Designing a minibinder against muconolactone delta-isomerase

The target was muconolactone delta-isomerase from the Terrabacteria group.

Target sequence: MMEFLVEFEIRVPDGTPASEVRERERAEAAAAEKLVEEGHLLRLWTRDTPSSGTTVLGLYRADGRAELDRRLGALPLHEWMKITVTPLGPHPNDPANAPATALRS

Starting binder sequence: SAEAEMKRELMERLAERARAAGLSSKADRRRMFYLSLRLAIYPVSSTEEILEEMLEEALEDGLEAVARVIRRQMEAYRELSEKYASQ

All structures and effects of sequence changes described here were inferred from computed predictions, not measured.

The first candidate put arginine in place of Lys26 and phenylalanine in place of Leu37, both in the binder's second helix. Together they were a large setback for predicted binding. Lys26 had formed a salt bridge with target Glu37, and Leu37 had rested against target Glu25 and Glu28. Arginine kept the charge, so the bulky ring seemed the likelier problem, but there was no reliable docking in which to check.

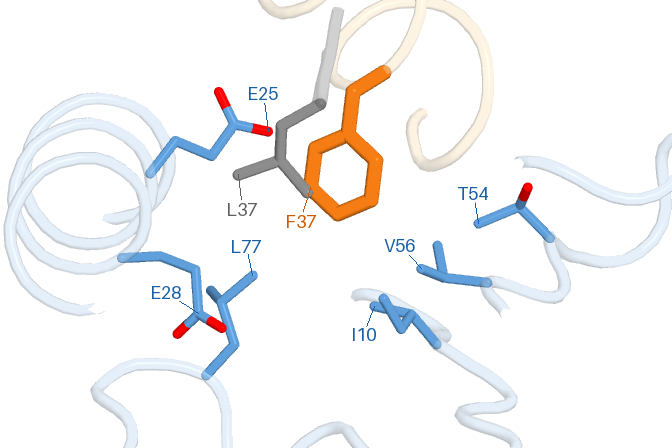
Phenylalanine (orange) in place of binder Leu37 (gray), with target residues including Glu25, Glu28 and Leu77 in blue. Throughout, dashed lines are the polar contacts of just the one model drawn; the discussion ignores those that don't recur across predictions.

With asparagine in place of binder Phe33, predicted affinity decreased sharply. The ring had lain against target Ala29, Ala32 and Leu44, and without it the binder could not be placed with confidence. A small polar amide was probably a poor cover for that nonpolar patch.

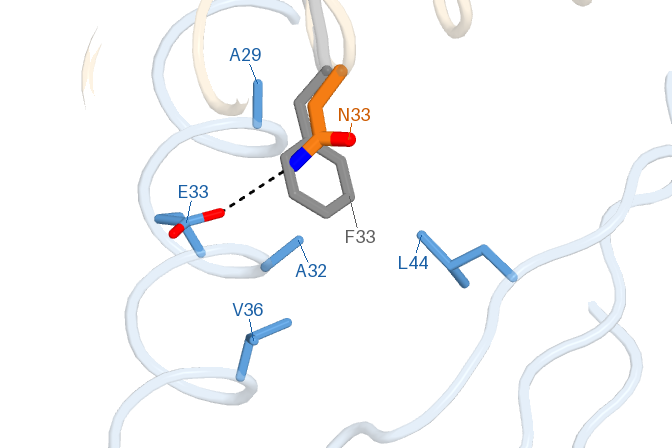
Asparagine in place of binder Phe33, with target Ala29, Ala32 and Leu44.

When the binder received isoleucine in place of Phe33 and arginine in place of Leu37, the modelled complex was far weaker. No dependable arrangement emerged. Isoleucine, though nonpolar, may have covered less of the patch around target Leu44, and a positive charge near target Glu25 and Glu28 did not rescue the pair.

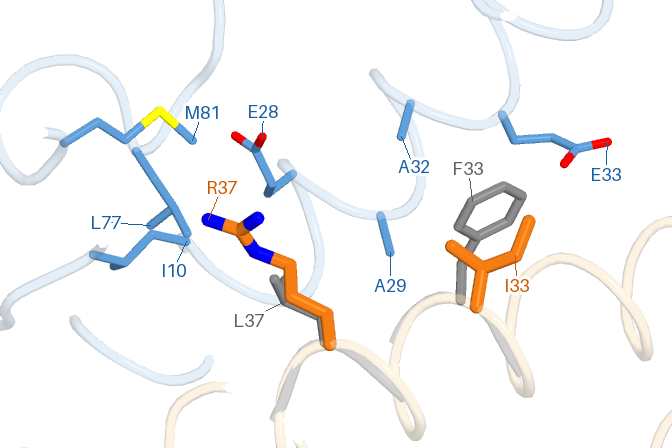
Arginine in place of binder Leu37 and isoleucine in place of Phe33, overlaid on the earlier pose, with target Glu28, Ala29, Ala32 and Leu77.

A candidate with phenylalanine in place of Arg30 and leucine in place of Arg38 was predicted to fall far short of the current lead, still the starting design. Binder Arg30 had leaned on target Glu33, and Arg38 had paired with target Glu25. Removing two positive charges opposite these acids plausibly explained why the docking became uncertain.

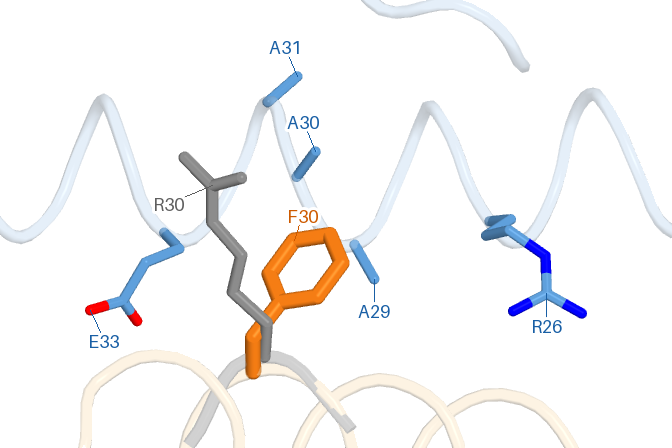
Phenylalanine in place of binder Arg30, overlaid on the earlier pose, with target Ala29, Ala30 and Glu33.

In the same binder, lysine in place of Phe33 with leucine in place of Tyr42 greatly reduced predicted binding. The first offered a charge to the nonpolar patch, while the second, in the loop after the second helix, removed a hydrogen bond to target Glu25. The binding mode was unresolved, though the asparagine result suggested that losing Phe33 could have been enough.

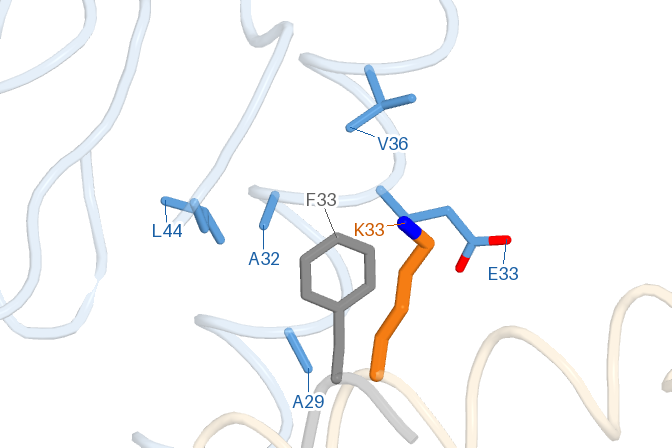
Lysine in place of binder Phe33, with target Ala29, Ala32 and Leu44.

With phenylalanine in place of binder Arg29, predicted binding came out far stronger than for the current lead. The arginine had made a salt bridge with target Glu33, whereas the ring lay across target Ala32, Glu33 and Val36, probably extending the nonpolar contact beside binder Phe33. Target Glu33 found other partners, forming a salt bridge with binder Arg30 and touching binder Lys26. Arg30 also reached target Ala29, although binder Tyr42 lost its hydrogen bond. This candidate became the current lead.

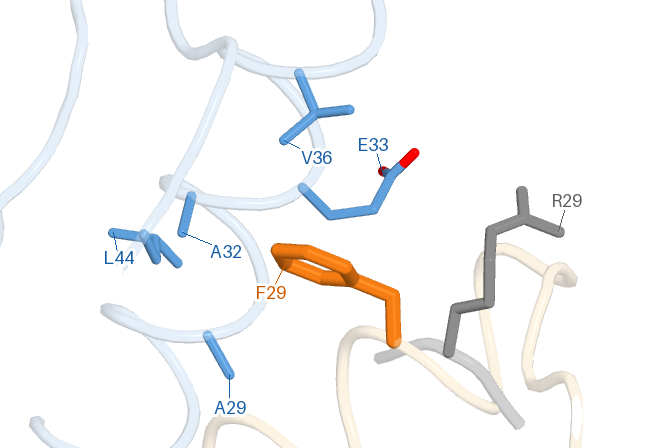
Phenylalanine in place of binder Arg29, with target Ala32, Glu33 and Val36.

Introduced into that lead, tyrosine in place of Lys26 and isoleucine in place of Leu37 were a major setback for computed binding. Tyrosine could not keep the salt bridge to target Glu37, and isoleucine, branched nearer the backbone, may have fitted poorly where leucine had met target Glu25, Glu28 and Leu77. The complex was too uncertain to show which mattered.

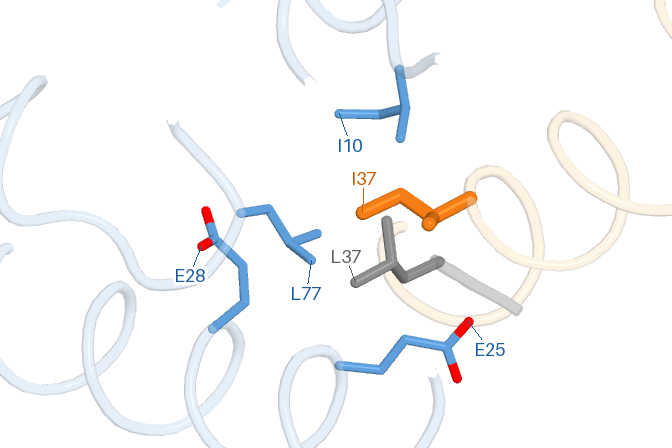
Isoleucine in place of binder Leu37, with target Ile10, Glu25, Glu28 and Leu77.

For a candidate with glutamate in place of Ala15 and histidine in place of Arg38, expected affinity dropped steeply. Binder Ala15, in the first helix, had no consistent contact with the target. Arg38 had bridged to target Glu25, a job that the shorter, mostly neutral histidine would do poorly. No convincing docking remained, and an indirect effect of the new glutamate was also possible.

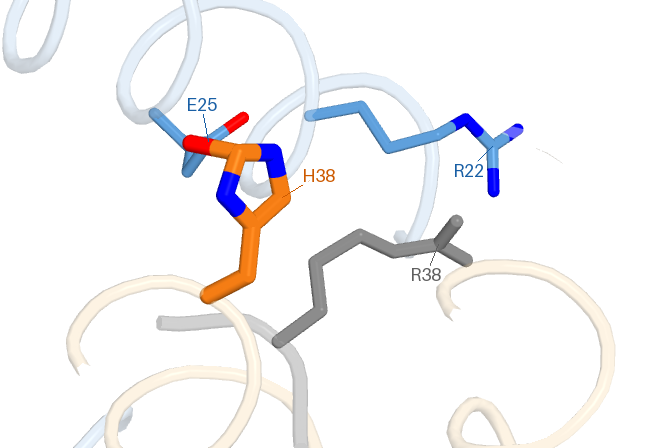
Histidine in place of binder Arg38, with target Arg22 and Glu25.

When glutamate in place of Ala15 was instead combined with arginine in place of Tyr34, the predicted complex was much weaker. Binder Tyr34 had lain against target Glu25 and Arg26 and hydrogen-bonded to the latter, and the new complex had no trustworthy geometry. Since binder Glu15 appeared in both this candidate and the previous one, the loss could not be pinned on the arginine.

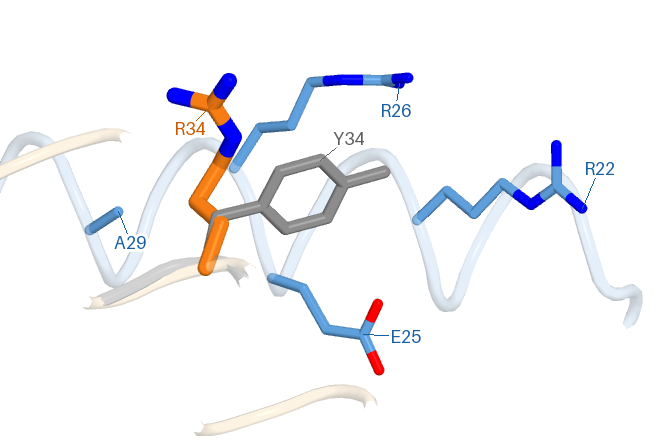
Arginine in place of binder Tyr34, overlaid on the earlier pose, with target Arg22, Glu25, Arg26 and Ala29.

The candidate carrying methionine in place of Phe29 and isoleucine in place of Tyr34 underperformed the current lead in predicted binding by a wide margin. It gave up two rings, one against target Ala32, Glu33 and Val36, the other against target Glu25 and Arg26. Nonpolar character alone was apparently not enough, though the uncertain docking revealed no more.

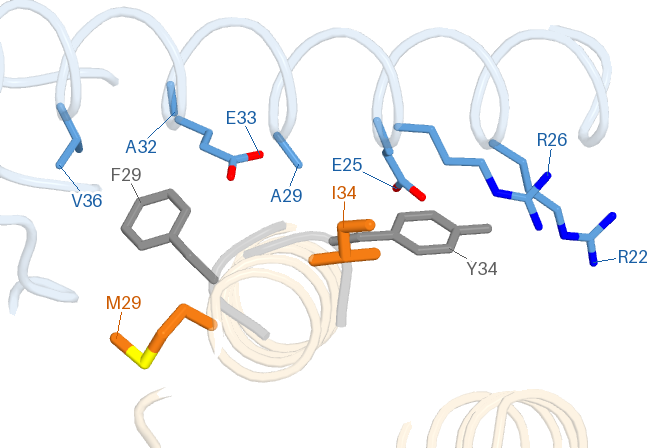
Isoleucine in place of binder Tyr34 and methionine in place of Phe29, with target Glu25, Arg26, Ala32 and Val36.

In the current lead, glutamate in place of Arg30 with arginine in place of Tyr34 severely reduced modelled binding. Binder Arg30 had covered target Ala29 and Ala30 while pairing with target Glu33. Reversing its charge would set acid against acid, a reasonable explanation for the lack of a well-defined complex, although the two replacements were not separated.

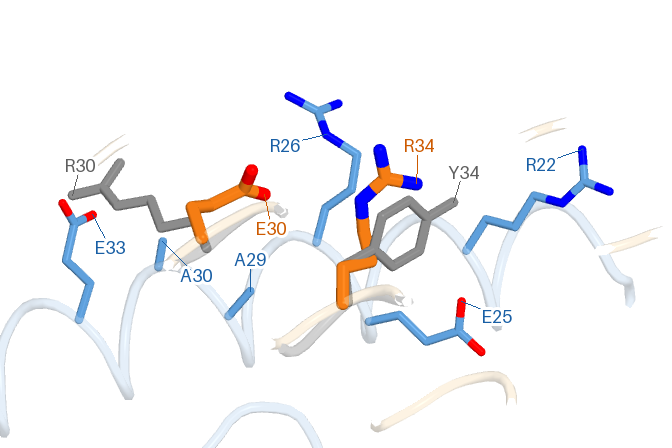
Arginine in place of binder Tyr34 and glutamate in place of Arg30, with target Arg26, Ala29, Ala30 and Glu33.

With threonine in place of Ser24 and arginine in place of Phe29, computed binding came out far weaker than for the current lead. Binder Ser24 sat in a loop without lasting target contact, while the arginine undid the earlier gain against target Ala32 and Val36. The binder was no longer reliably placed, and the missing ring was the simplest explanation for the drop.

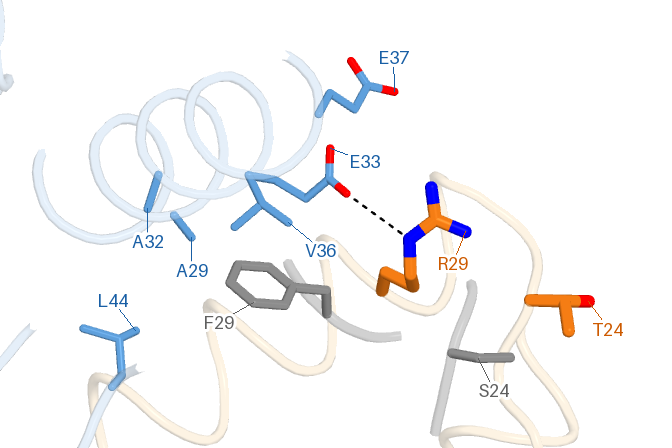
Arginine in place of binder Phe29 and threonine in place of Ser24, with target Ala32, Glu33, Val36 and Glu37.

Introduced into the binder's third and fourth helices, phenylalanine in place of Met54 and leucine in place of Met74 were an improvement for predicted binding. Neither position touched the target consistently before or after, so the contacts did not explain it. Less flexible side chains may have steadied the binder's own fold. Both were carried forward in the current lead.

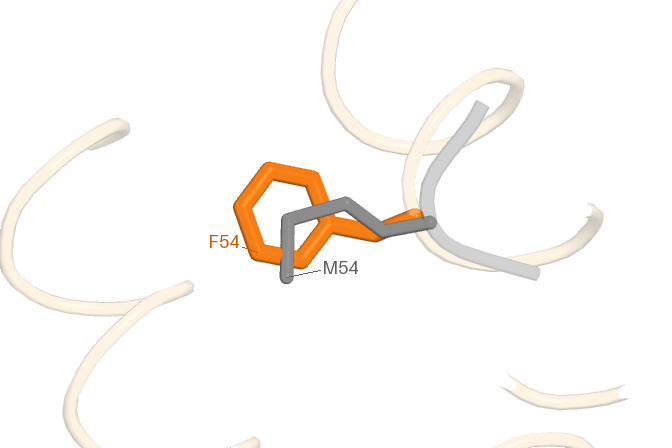
Phenylalanine in place of binder Met54, with no target residue near enough to be drawn.

For the candidate with arginine in place of both Glu12 and Tyr34, predicted affinity increased. Binder position 12, in the first helix, made no regular target contact either way. Tyr34 had touched target Glu25 and Arg26, whereas Arg34 lay along target Arg26 and Ala29, its long stem perhaps offsetting the nearby like charge. Binder Arg38 lost packing against target Arg22, as did binder Ile41 against target Glu25.

Arg34 had appeared in two heavy predicted losses, so its companions there may have been responsible, or Arg12, Phe54 and Leu74 may have changed what the binder tolerated. Neither new arginine could take the credit alone, and both joined the current lead.

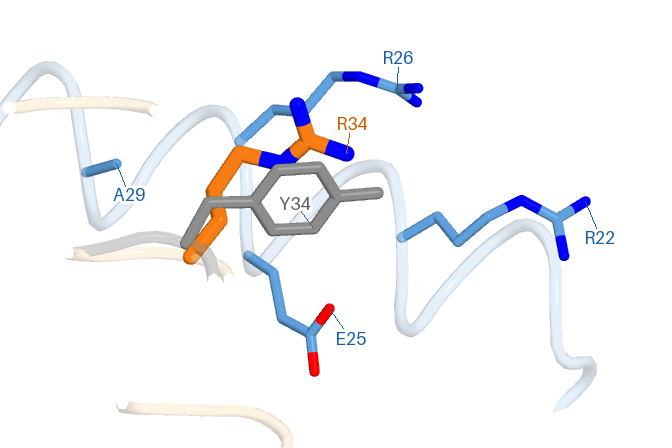
Arginine in place of binder Tyr34, with target Arg22, Glu25, Arg26 and Ala29.

When histidine in place of Lys26 and aspartate in place of Arg34 were introduced, the computed complex was far weaker. Binder His26 traded a salt bridge for packing and hydrogen bonds with target Glu33 and Glu37. Binder Asp34 lost the contacts with target Arg26 and Ala29 and sat near the like charge of target Glu25, making it the likelier cause. An acid might have looked a natural partner for target Arg26, but no such pair formed.

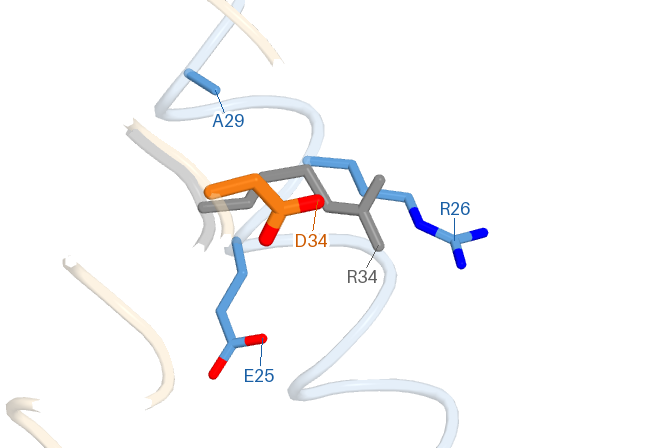
Aspartate in place of binder Arg34, with target Glu25, Arg26 and Ala29.

A candidate with valine in place of Phe29 and serine in place of Tyr42 underperformed the current lead in predicted binding. Valine, apparently too short, kept none of the ring's contacts with target Ala32, Glu33 and Val36. Binder Lys26 and Arg30 also lost packing against target Glu33, and Arg30 against target Ala30. Binder Tyr42 had only grazed target Val21, so the serine's lack of contact probably mattered less.

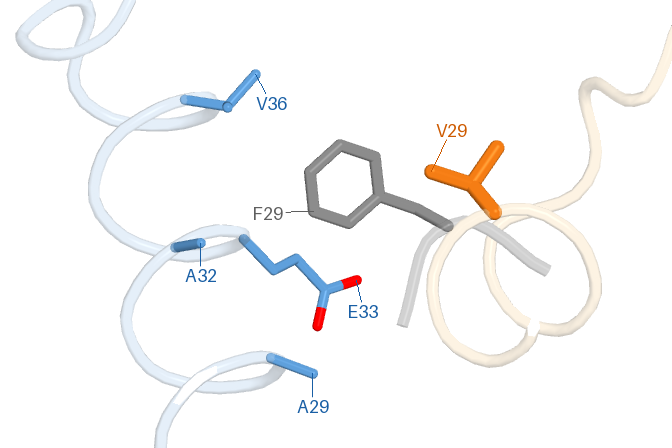
Valine in place of binder Phe29, with target Ala32, Glu33 and Val36.

In the current lead, alanine in place of Arg8 with leucine in place of Glu53 strongly reduced expected binding. Binder Ala8 still touched target Asp48 but could not keep the salt bridge, which may have anchored the first helix. Binder Glu53 had just brushed target Arg22, and leucine made no lasting contact. Binder Ala4 gained a contact with target Pro50, while binder Arg34 lost one with target Ala29.

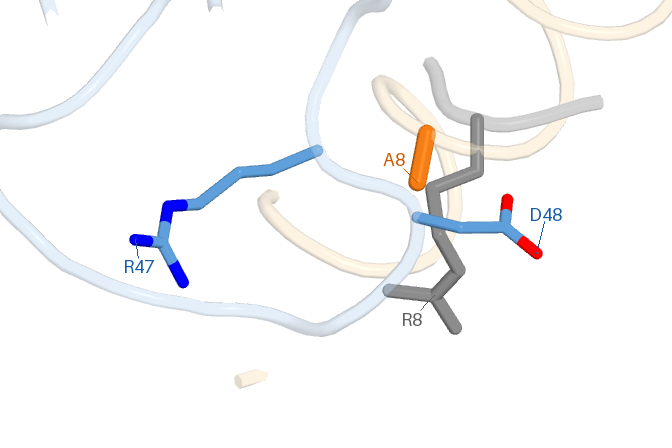
Alanine in place of binder Arg8, with target Arg47 and Asp48.

The best design overall carried Arg12, Phe29, Arg34, Phe54 and Leu74. It was predicted to bind far better than the starting design, with a confidently modelled interface.

Final binder sequence: SAEAEMKRELMRRLAERARAAGLSSKADFRRMFRLSLRLAIYPVSSTEEILEEFLEEALEDGLEAVARVIRRQLEAYRELSEKYASQ

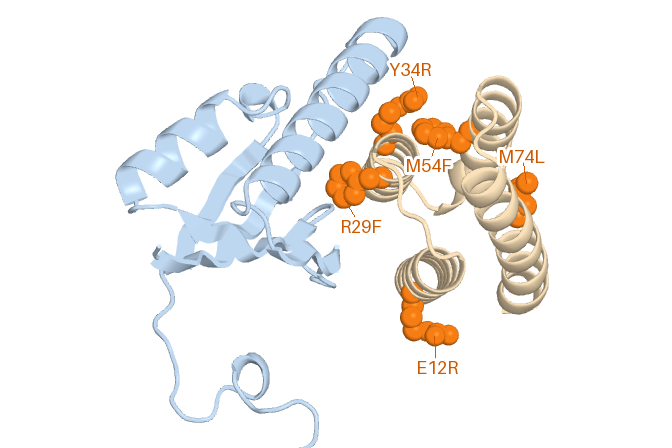
The final complex, with the target in pale blue, the binder in pale orange and the side chains that differ from the start as orange spheres.

The predictions favored a binder whose second helix laid a nonpolar strip along the target. Binder Phe29 and Phe33 covered target Ala29, Ala32, Val36 and Leu44, and these two rings had the clearest support, each from a single replacement. Binder Leu37 continued the strip to target Leu77, and Ile41, never varied, met target Ile10 and Val12.

Around that strip, the predictions favored long, complementary charges: binder Arg8 for target Asp48, Lys26 for target Glu37, Arg30 for target Glu33, Arg38 for target Glu25 and the untested Glu57 for target Arg26. Binder position 34 accommodated tyrosine or, in the final context, arginine, both long enough to lie along target Arg26. Away from the interface, binder Phe54 and Leu74 helped as a pair. The predictions disfavored giving up either central ring, exchanging binder Leu37, placing acids at binder positions 30 or 34, and removing the charges that faced target Glu25, Glu37 and Asp48, although most of those warnings came from paired replacements.